User: The target is the chaperone NapD from Alphaproteobacteria: MAENALWHVSSAVIVTRPEHTQAIVPRIEDIEGVEIHGHDHGKIVVVIEGPTTGALGSALTSISLLDGVLAANMVFEQVTEEKHAEEPIPDTA

The starting nanobody is: QVQLQESGGGLVQAGGSLRLSCAVSGITSSIAMVYWYRQAPGKQRELVAIILEDGTGFYADSAKGRFTISRDNTKNTVYLQMDNLKPEDTAVYYCNAIVDFRQYWGQGTQVTVSS

This is the structural model for those sequences.
């Protein structure tokens, strides 16, 4: 009961103007919880994770607002139960 | 009920080729994306290739120029063509298919490359 905090993971395909992809990549890399898994002219594959669906949505919205982004299409969402999600991120790593 | 079946692994001499298949059945939607991963004994799982719904492919540096990912939407099957295989390509290869916002994993197929 006390250990039912949730962790959300989504993957999305970002469609860009091909000439803008290079400039968009570093902007996406600056967004908390977002990881780029591949990019080519016009497409960027990302994974987004965070503590809530709202955090994932905020990240996706931030991406969609970047100049040259034509669409940001979520392709999956997974919710997991974290046994120690309320604990701070370990500082020993 | 969605099922994912990998095939095409085996033993091959260095310099040889294999084609892996990842067939998805029981779906009513198209395959949105497929990842191919591999894991060698004692090593972390690593990304090999990704293919999108429109056929756009992405490759890890270790795979570029030697591996080709492709899909046949009429068969709901994704292929990983592996050419010029090297002993360091020896691993269990897994596909992870994304359909209707859910992930599905195969059980893996062994690829062994002998010198």
């Amino acid at each position: 009961m006390a250990e039912n905090a949730l962790w959300h993971v989504s993957s999305a395909v970002i469609v860009t103007r091909p000439e803008h992809t290079q400039a968009i990549v570093p902007r996406i890399e600056d967004i908390e919880g977002v990881e780029i898994h591949g990019h080519d002219h016009g497409k960027i594959v990302v994974v987004i994770e965070g503590p809530t669906t709202g955090a994932l949505g905020s990240a996706l919205t931030s991406i969609s607002l970047l100049d040259g982004v034509l669409a940001a299409n979520m392709v999956f969402e997974q919710v997991t139960e974290e046994k120690h999600a309320e604990e701070p991120i370990p500082d020993t790593a | 009920q969605v099922q994912l079946q990998e095939s095409g692994g085996g033993l091959v001499q260095a310099g040889g080729s294999l084609r892996l298949s990842c067939a998805v059945s029981g779906i009513t939607s198209s395959i949105a994306m497929v990842y191919w991963y591999r894991q060698a004994p004692g090593k972390q799982r690593e990304l090999v290739a990704i293919i999108l719904e429109d056929g756009t492919g992405f490759y890890a540096d270790s795979a570029k120029g030697r591996f080709t990912i492709s899909r046949d939407n009429t068969k709901n099957t994704v292929y990983l063509q592996m050419d010029n295989l090297k002993p360091e390509d020896t691993a269990v290869y897994y596909c992870n298919a994304i359909v209707d916002f859910r992930q599905y994993w195969g059980q893996g197929t062994q690829v062994t490359v002998s010198s």

Where do they meet?

Expert: The site lies mostly on NapD's strands. With each chain numbered sequentially, not by an antibody scheme, binder Y35 and I50 meet target H37, while binder M33, L52 and F58 gather around target V45. Binder D54 pairs with target K43, and CDR3 lies against target V75, F76 and Q78. All structures and binding effects here are computed predictions, not experimental measurements.

User: What does Y35L do in the first trial?

Expert: It is expected to hurt badly. In CDR1, Y35 rests against target H37 and hydrogen-bonds to it. Leucine has neither the ring nor the hydroxyl, which may be why no reliable binding arrangement emerges.

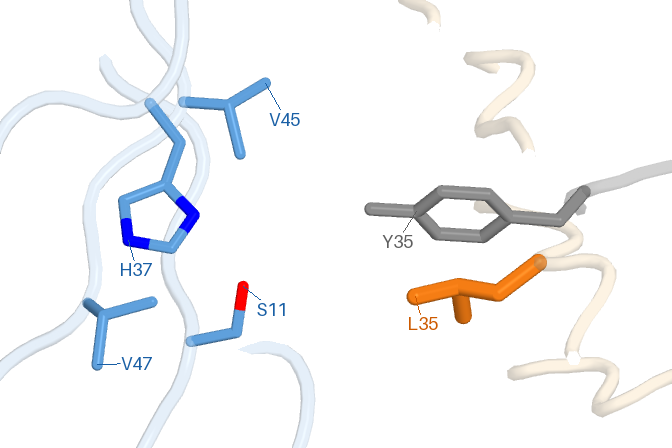
Y35L near target S11, H37, V45 and V47, with the old side chain gray, the new one orange and target residues blue. Throughout, dashed lines are the polar contacts of just the one model drawn; the text counts only contacts that most of the models share.

User: What about Y35Q?

Expert: This swap is also computed to be strongly unfavorable. Glutamine can form hydrogen bonds, yet the nanobody's placement becomes uncertain, suggesting that a flexible polar group cannot replace tyrosine against target H37.

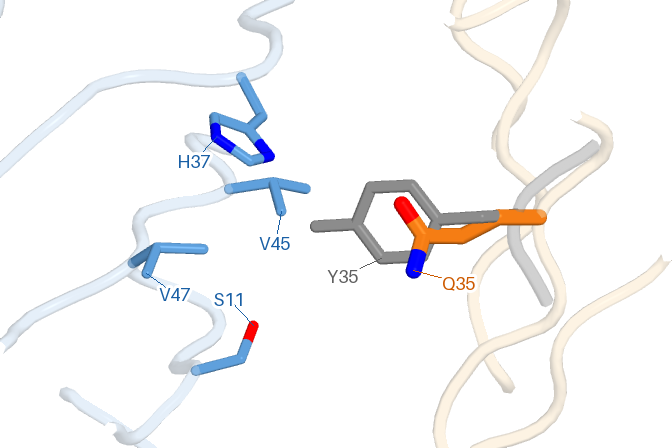
Y35Q overlaid on the earlier pose, with target S11, H37, V45 and V47.

User: And I98Y, in CDR3?

Expert: It is expected to help, and this variant becomes the parent sequence, the base for further swaps. I98 touches target V75 and F76, whereas Y98 touches just F76. Pairing two aromatic rings may more than repay the lost contact.

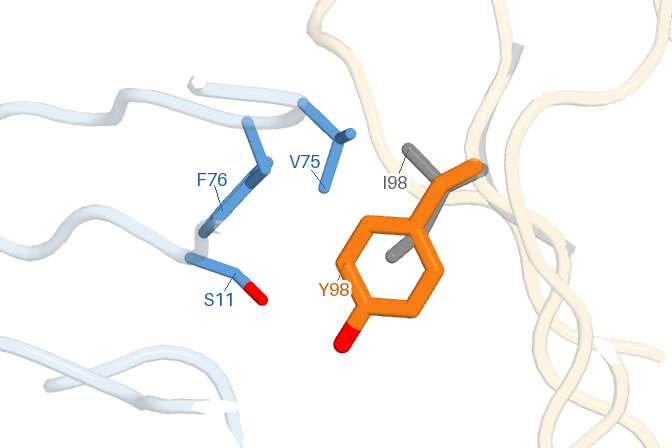
I98Y with target S11, V75 and F76, the old binder overlaid on the new pose.

User: How does F101R fare?

Expert: It is computed to be unfavorable, so F101 stays. In the parent sequence, this CDR3 ring lies against target M74 and V75. Arginine keeps only the M74 contact, and its charged tip probably suits this nonpolar patch less well.

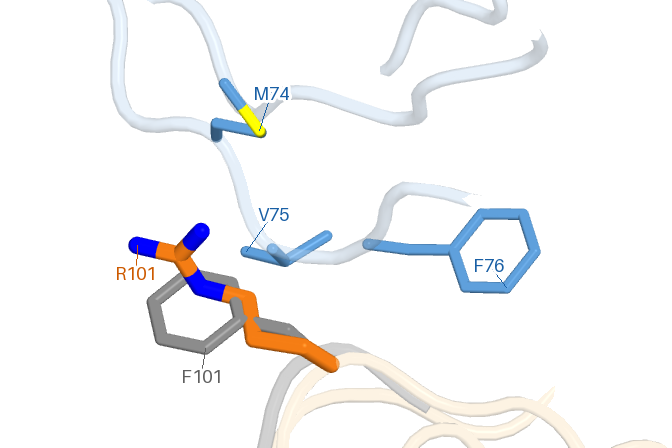
F101R beside target M74, V75 and F76.

User: What happens with Y35P+I50P+F101M?

Expert: Together they are expected to hurt severely. Binder Y35 and I50 normally meet target H37, and F101 meets target M74 and V75, but the variant has no dependable fit. Prolines may distort the nanobody's strands, though no single swap can be blamed.

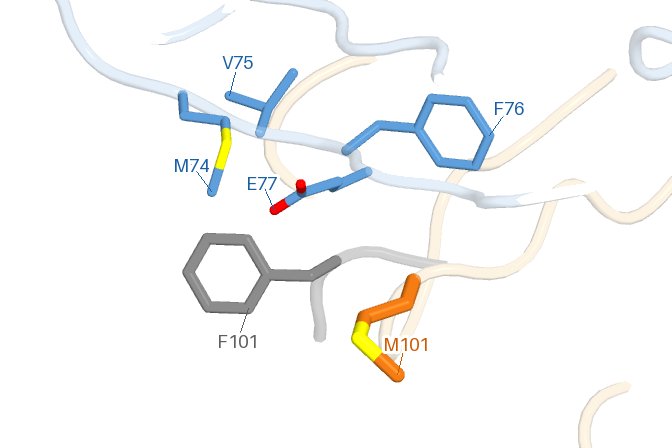
F101M overlaid on the earlier pose, with target M74, V75, F76 and E77.

User: And Y35F?

Expert: The swap is computed to be very unfavorable. Phenylalanine keeps the ring and drops only the hydroxyl, yet the complex becomes uncertain. Alongside the leucine and glutamine trials, this suggests that target H37 needs a partner with both a ring and a well-placed hydrogen-bonding group.

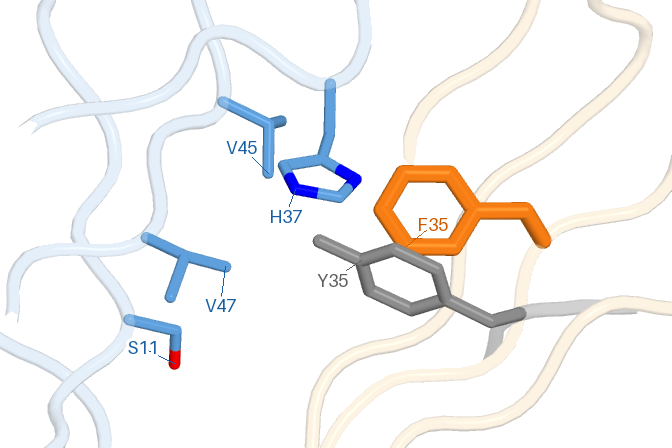
Y35F near target S11, H37, V45 and V47.

User: What does F101I do?

Expert: In this parent sequence, it is expected to hurt greatly. Isoleucine is hydrophobic, like the ring it replaces against target M74 and V75, but no convincing complex results. The contacts do not explain so large a loss.

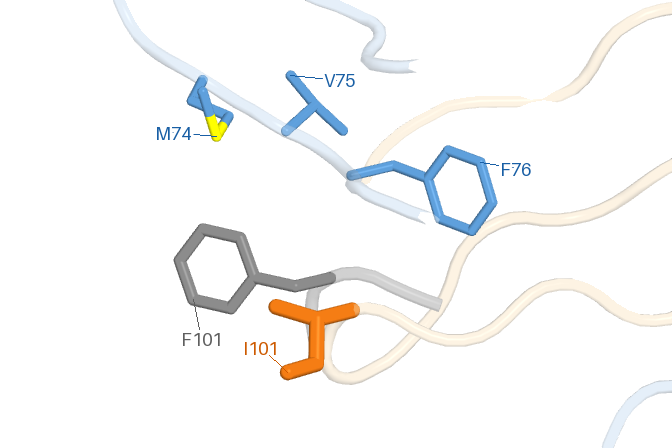
F101I beside target M74, V75 and F76.

User: And F101G?

Expert: That is computed to be strongly unfavorable too, with no clear binding position. Glycine removes the side chain covering target M74 and V75, and may also loosen CDR3.

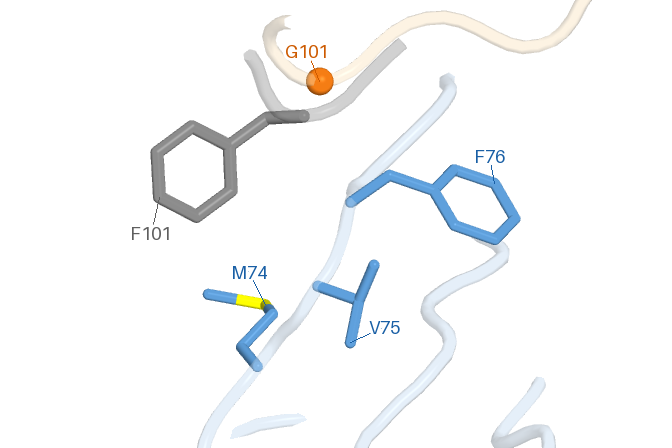
F101G beside target M74, V75 and F76.

User: How about L52Y+Y98V+F101L?

Expert: The combination is expected to hurt considerably, and its placement is unresolved. In CDR2, L52 sits among target V13, K43 and V45, where tyrosine might be crowded. The other swaps remove the rings facing target F76, M74 and V75. Their separate effects are unknown.

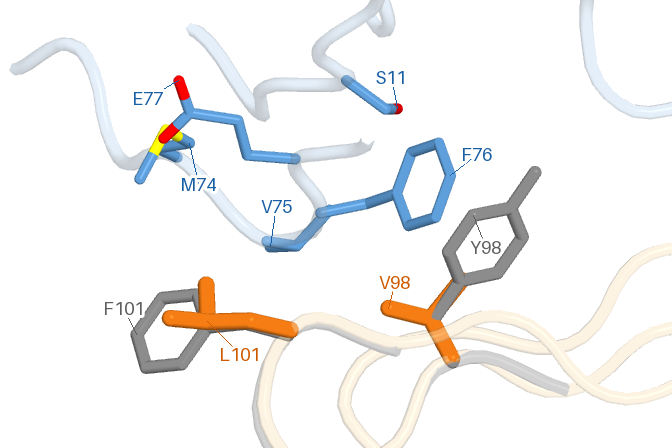
Y98V+F101L overlaid on the earlier pose, with target S11, M74, V75, F76 and E77.

User: What comes of S30P+F58M+V99I?

Expert: This set is computed to be favorable, and all three swaps enter the parent sequence. In CDR2, M58 keeps phenylalanine's contacts with target G38, H39, K43 and V45 but loses D40. Binder framework residue L47 now reaches target H37, and binder I50 gains target V45. Binder positions 30 and 99 have no lasting target contact before or after. Flexible methionine may let its neighbors settle closer, or the other swaps may shape the loops, but the trial cannot separate these effects.

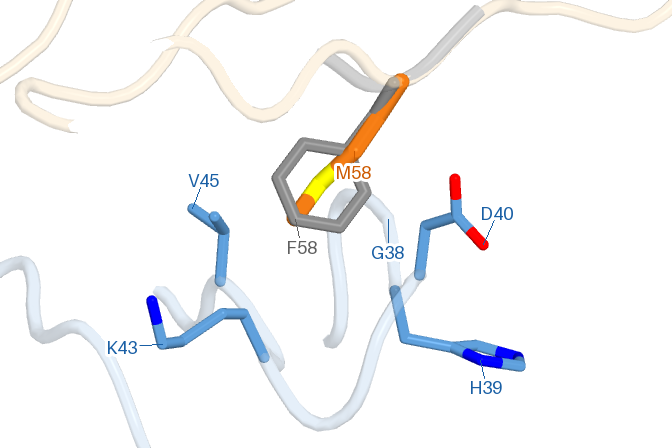
F58M among target G38, H39, D40, K43 and V45.

User: What about G57P?

Expert: It is expected to make little difference and is not kept. Either residue at this CDR2 position only grazes target D40. The contact between binder L47 and target H37 disappears, with no evident net cost.

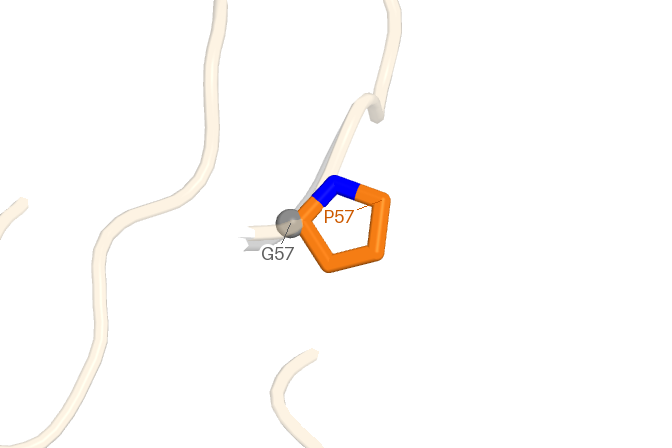
G57P, with no target residue near enough to draw.

User: And L52K+F101E+R102W?

Expert: These are computed to be highly unfavorable together, leaving no trustworthy arrangement. In the parent sequence, L52 touches target V13 and K43, F101 covers target M74 and V75, and R102 brushes target V75 and F76. Lysine might repel target K43, and glutamate puts charge on a nonpolar patch, but neither effect is isolated.

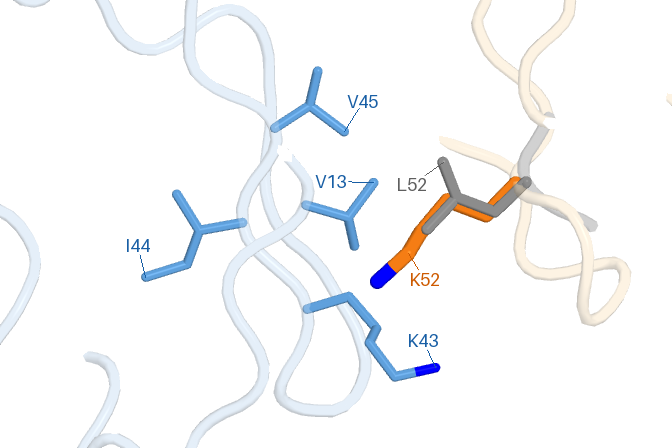
L52K overlaid on the earlier pose, with target V13, K43, I44 and V45.

User: How does D54W fare?

Expert: It is expected to hurt sharply. D54 in CDR2 forms a salt bridge with target K43, which bulky, uncharged tryptophan cannot make. Lost charge, added size or both could explain why the variant cannot be placed reliably.

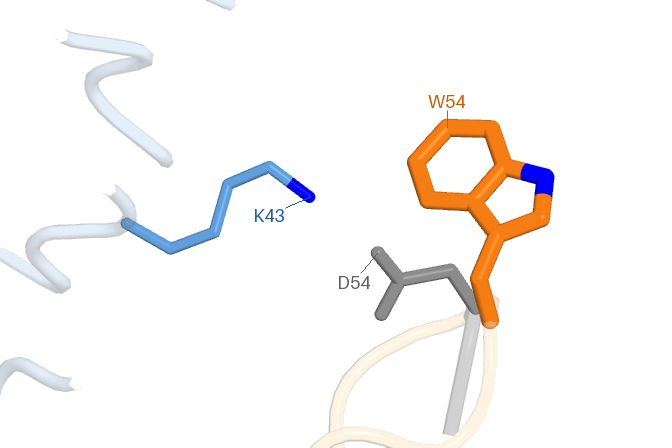
D54W overlaid on the earlier pose, with target K43.

User: What does T56V do?

Expert: This swap is expected to help and joins the parent sequence. T56 in CDR2 touches target D40, while V56 also reaches target H41 in the adjoining loop. Trading a hydroxyl for a methyl at similar size may improve packing there. A contact between binder W105 and target P90 is lost.

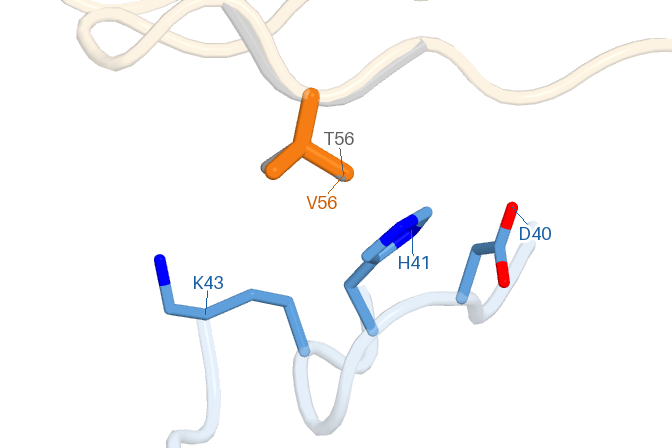
T56V near target D40, H41 and K43.

User: And Q103M?

Expert: It is computed to be about neutral, so Q103 stays. Both side chains at this CDR3 position lean on target F76, suggesting that the contact does not need glutamine's amide.

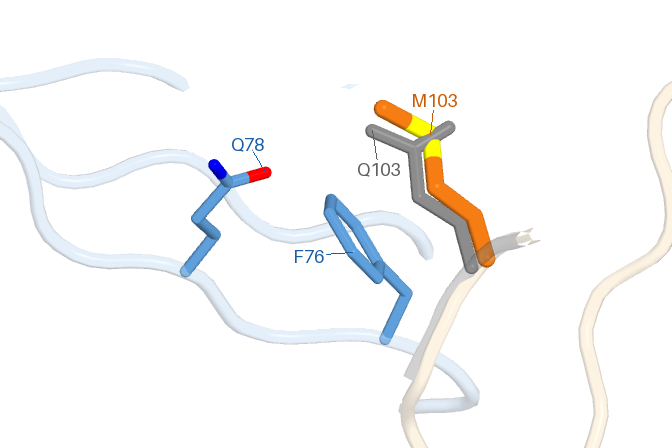
Q103M beside target F76 and Q78.

User: What about Q103E?

Expert: Glutamate is expected to hurt a great deal. Although its shape resembles glutamine's, the complex is no longer well defined. Since methionine is tolerated, the likely problem is negative charge beside the ring of target F76.

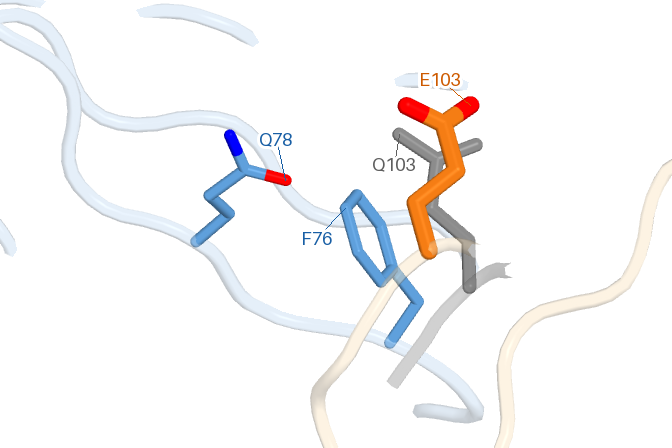
Q103E overlaid on the earlier pose, with target F76 and Q78.

User: What does F101I do in the current parent sequence?

Expert: Here it is computed to be roughly neutral, and it is not adopted. I101 keeps the contacts with target M74 and V75 and adds F76. The same swap is strongly unfavorable before S30P+F58M+V99I and T56V, so a better-supported interface may make the ring dispensable.

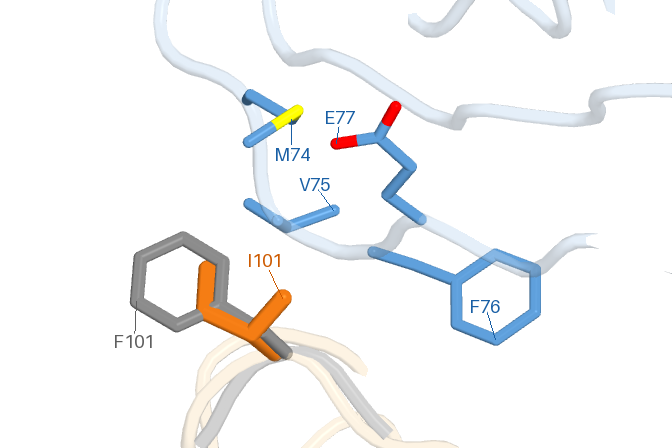
F101I beside target M74, V75, F76 and E77.

User: Which design is best overall?

Expert: The one carrying S30P+T56V+F58M+I98Y+V99I, which is computed to be far more favorable than the start and has a confidently predicted interface.

Its sequence is: QVQLQESGGGLVQAGGSLRLSCAVSGITSPIAMVYWYRQAPGKQRELVAIILEDGVGMYADSAKGRFTISRDNTKNTVYLQMDNLKPEDTAVYYCNAYIDFRQYWGQGTQVTVSS

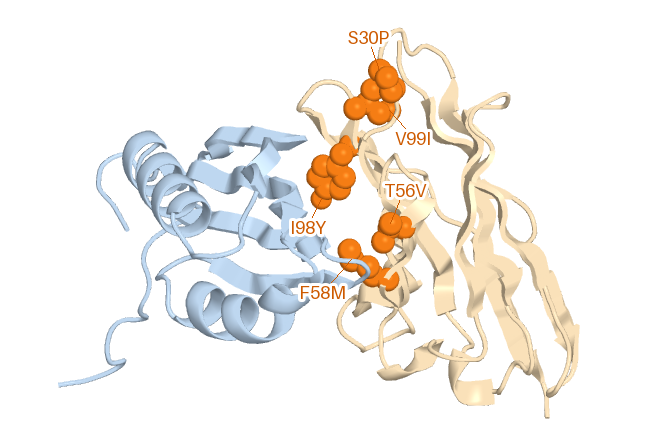
The whole final complex, with the target pale blue, the binder pale orange and side chains that differ from the start as orange spheres.

User: What does this target want from a binder?

Expert: The predictions favor tyrosine at binder position 35, offering a ring and a hydrogen bond to target H37, and aspartate at 54, pairing with target K43. Around them, nonpolar binder residues M33, L47, I50, L52 and M58 cover the strands, though the evidence for M58 comes only from a combined trial. Valine is preferred to threonine at binder position 56, against target D40 and H41.

In CDR3, they favor tyrosine at 98 and uncharged glutamine or methionine at 103, both against target F76. Binder position 101 suits a hydrophobic side chain over target M74 and V75, with phenylalanine more dependable than isoleucine.

They argue against replacing binder Y35, even with phenylalanine, trading D54 for tryptophan, placing arginine or glycine at 101, or putting negative charge at 103.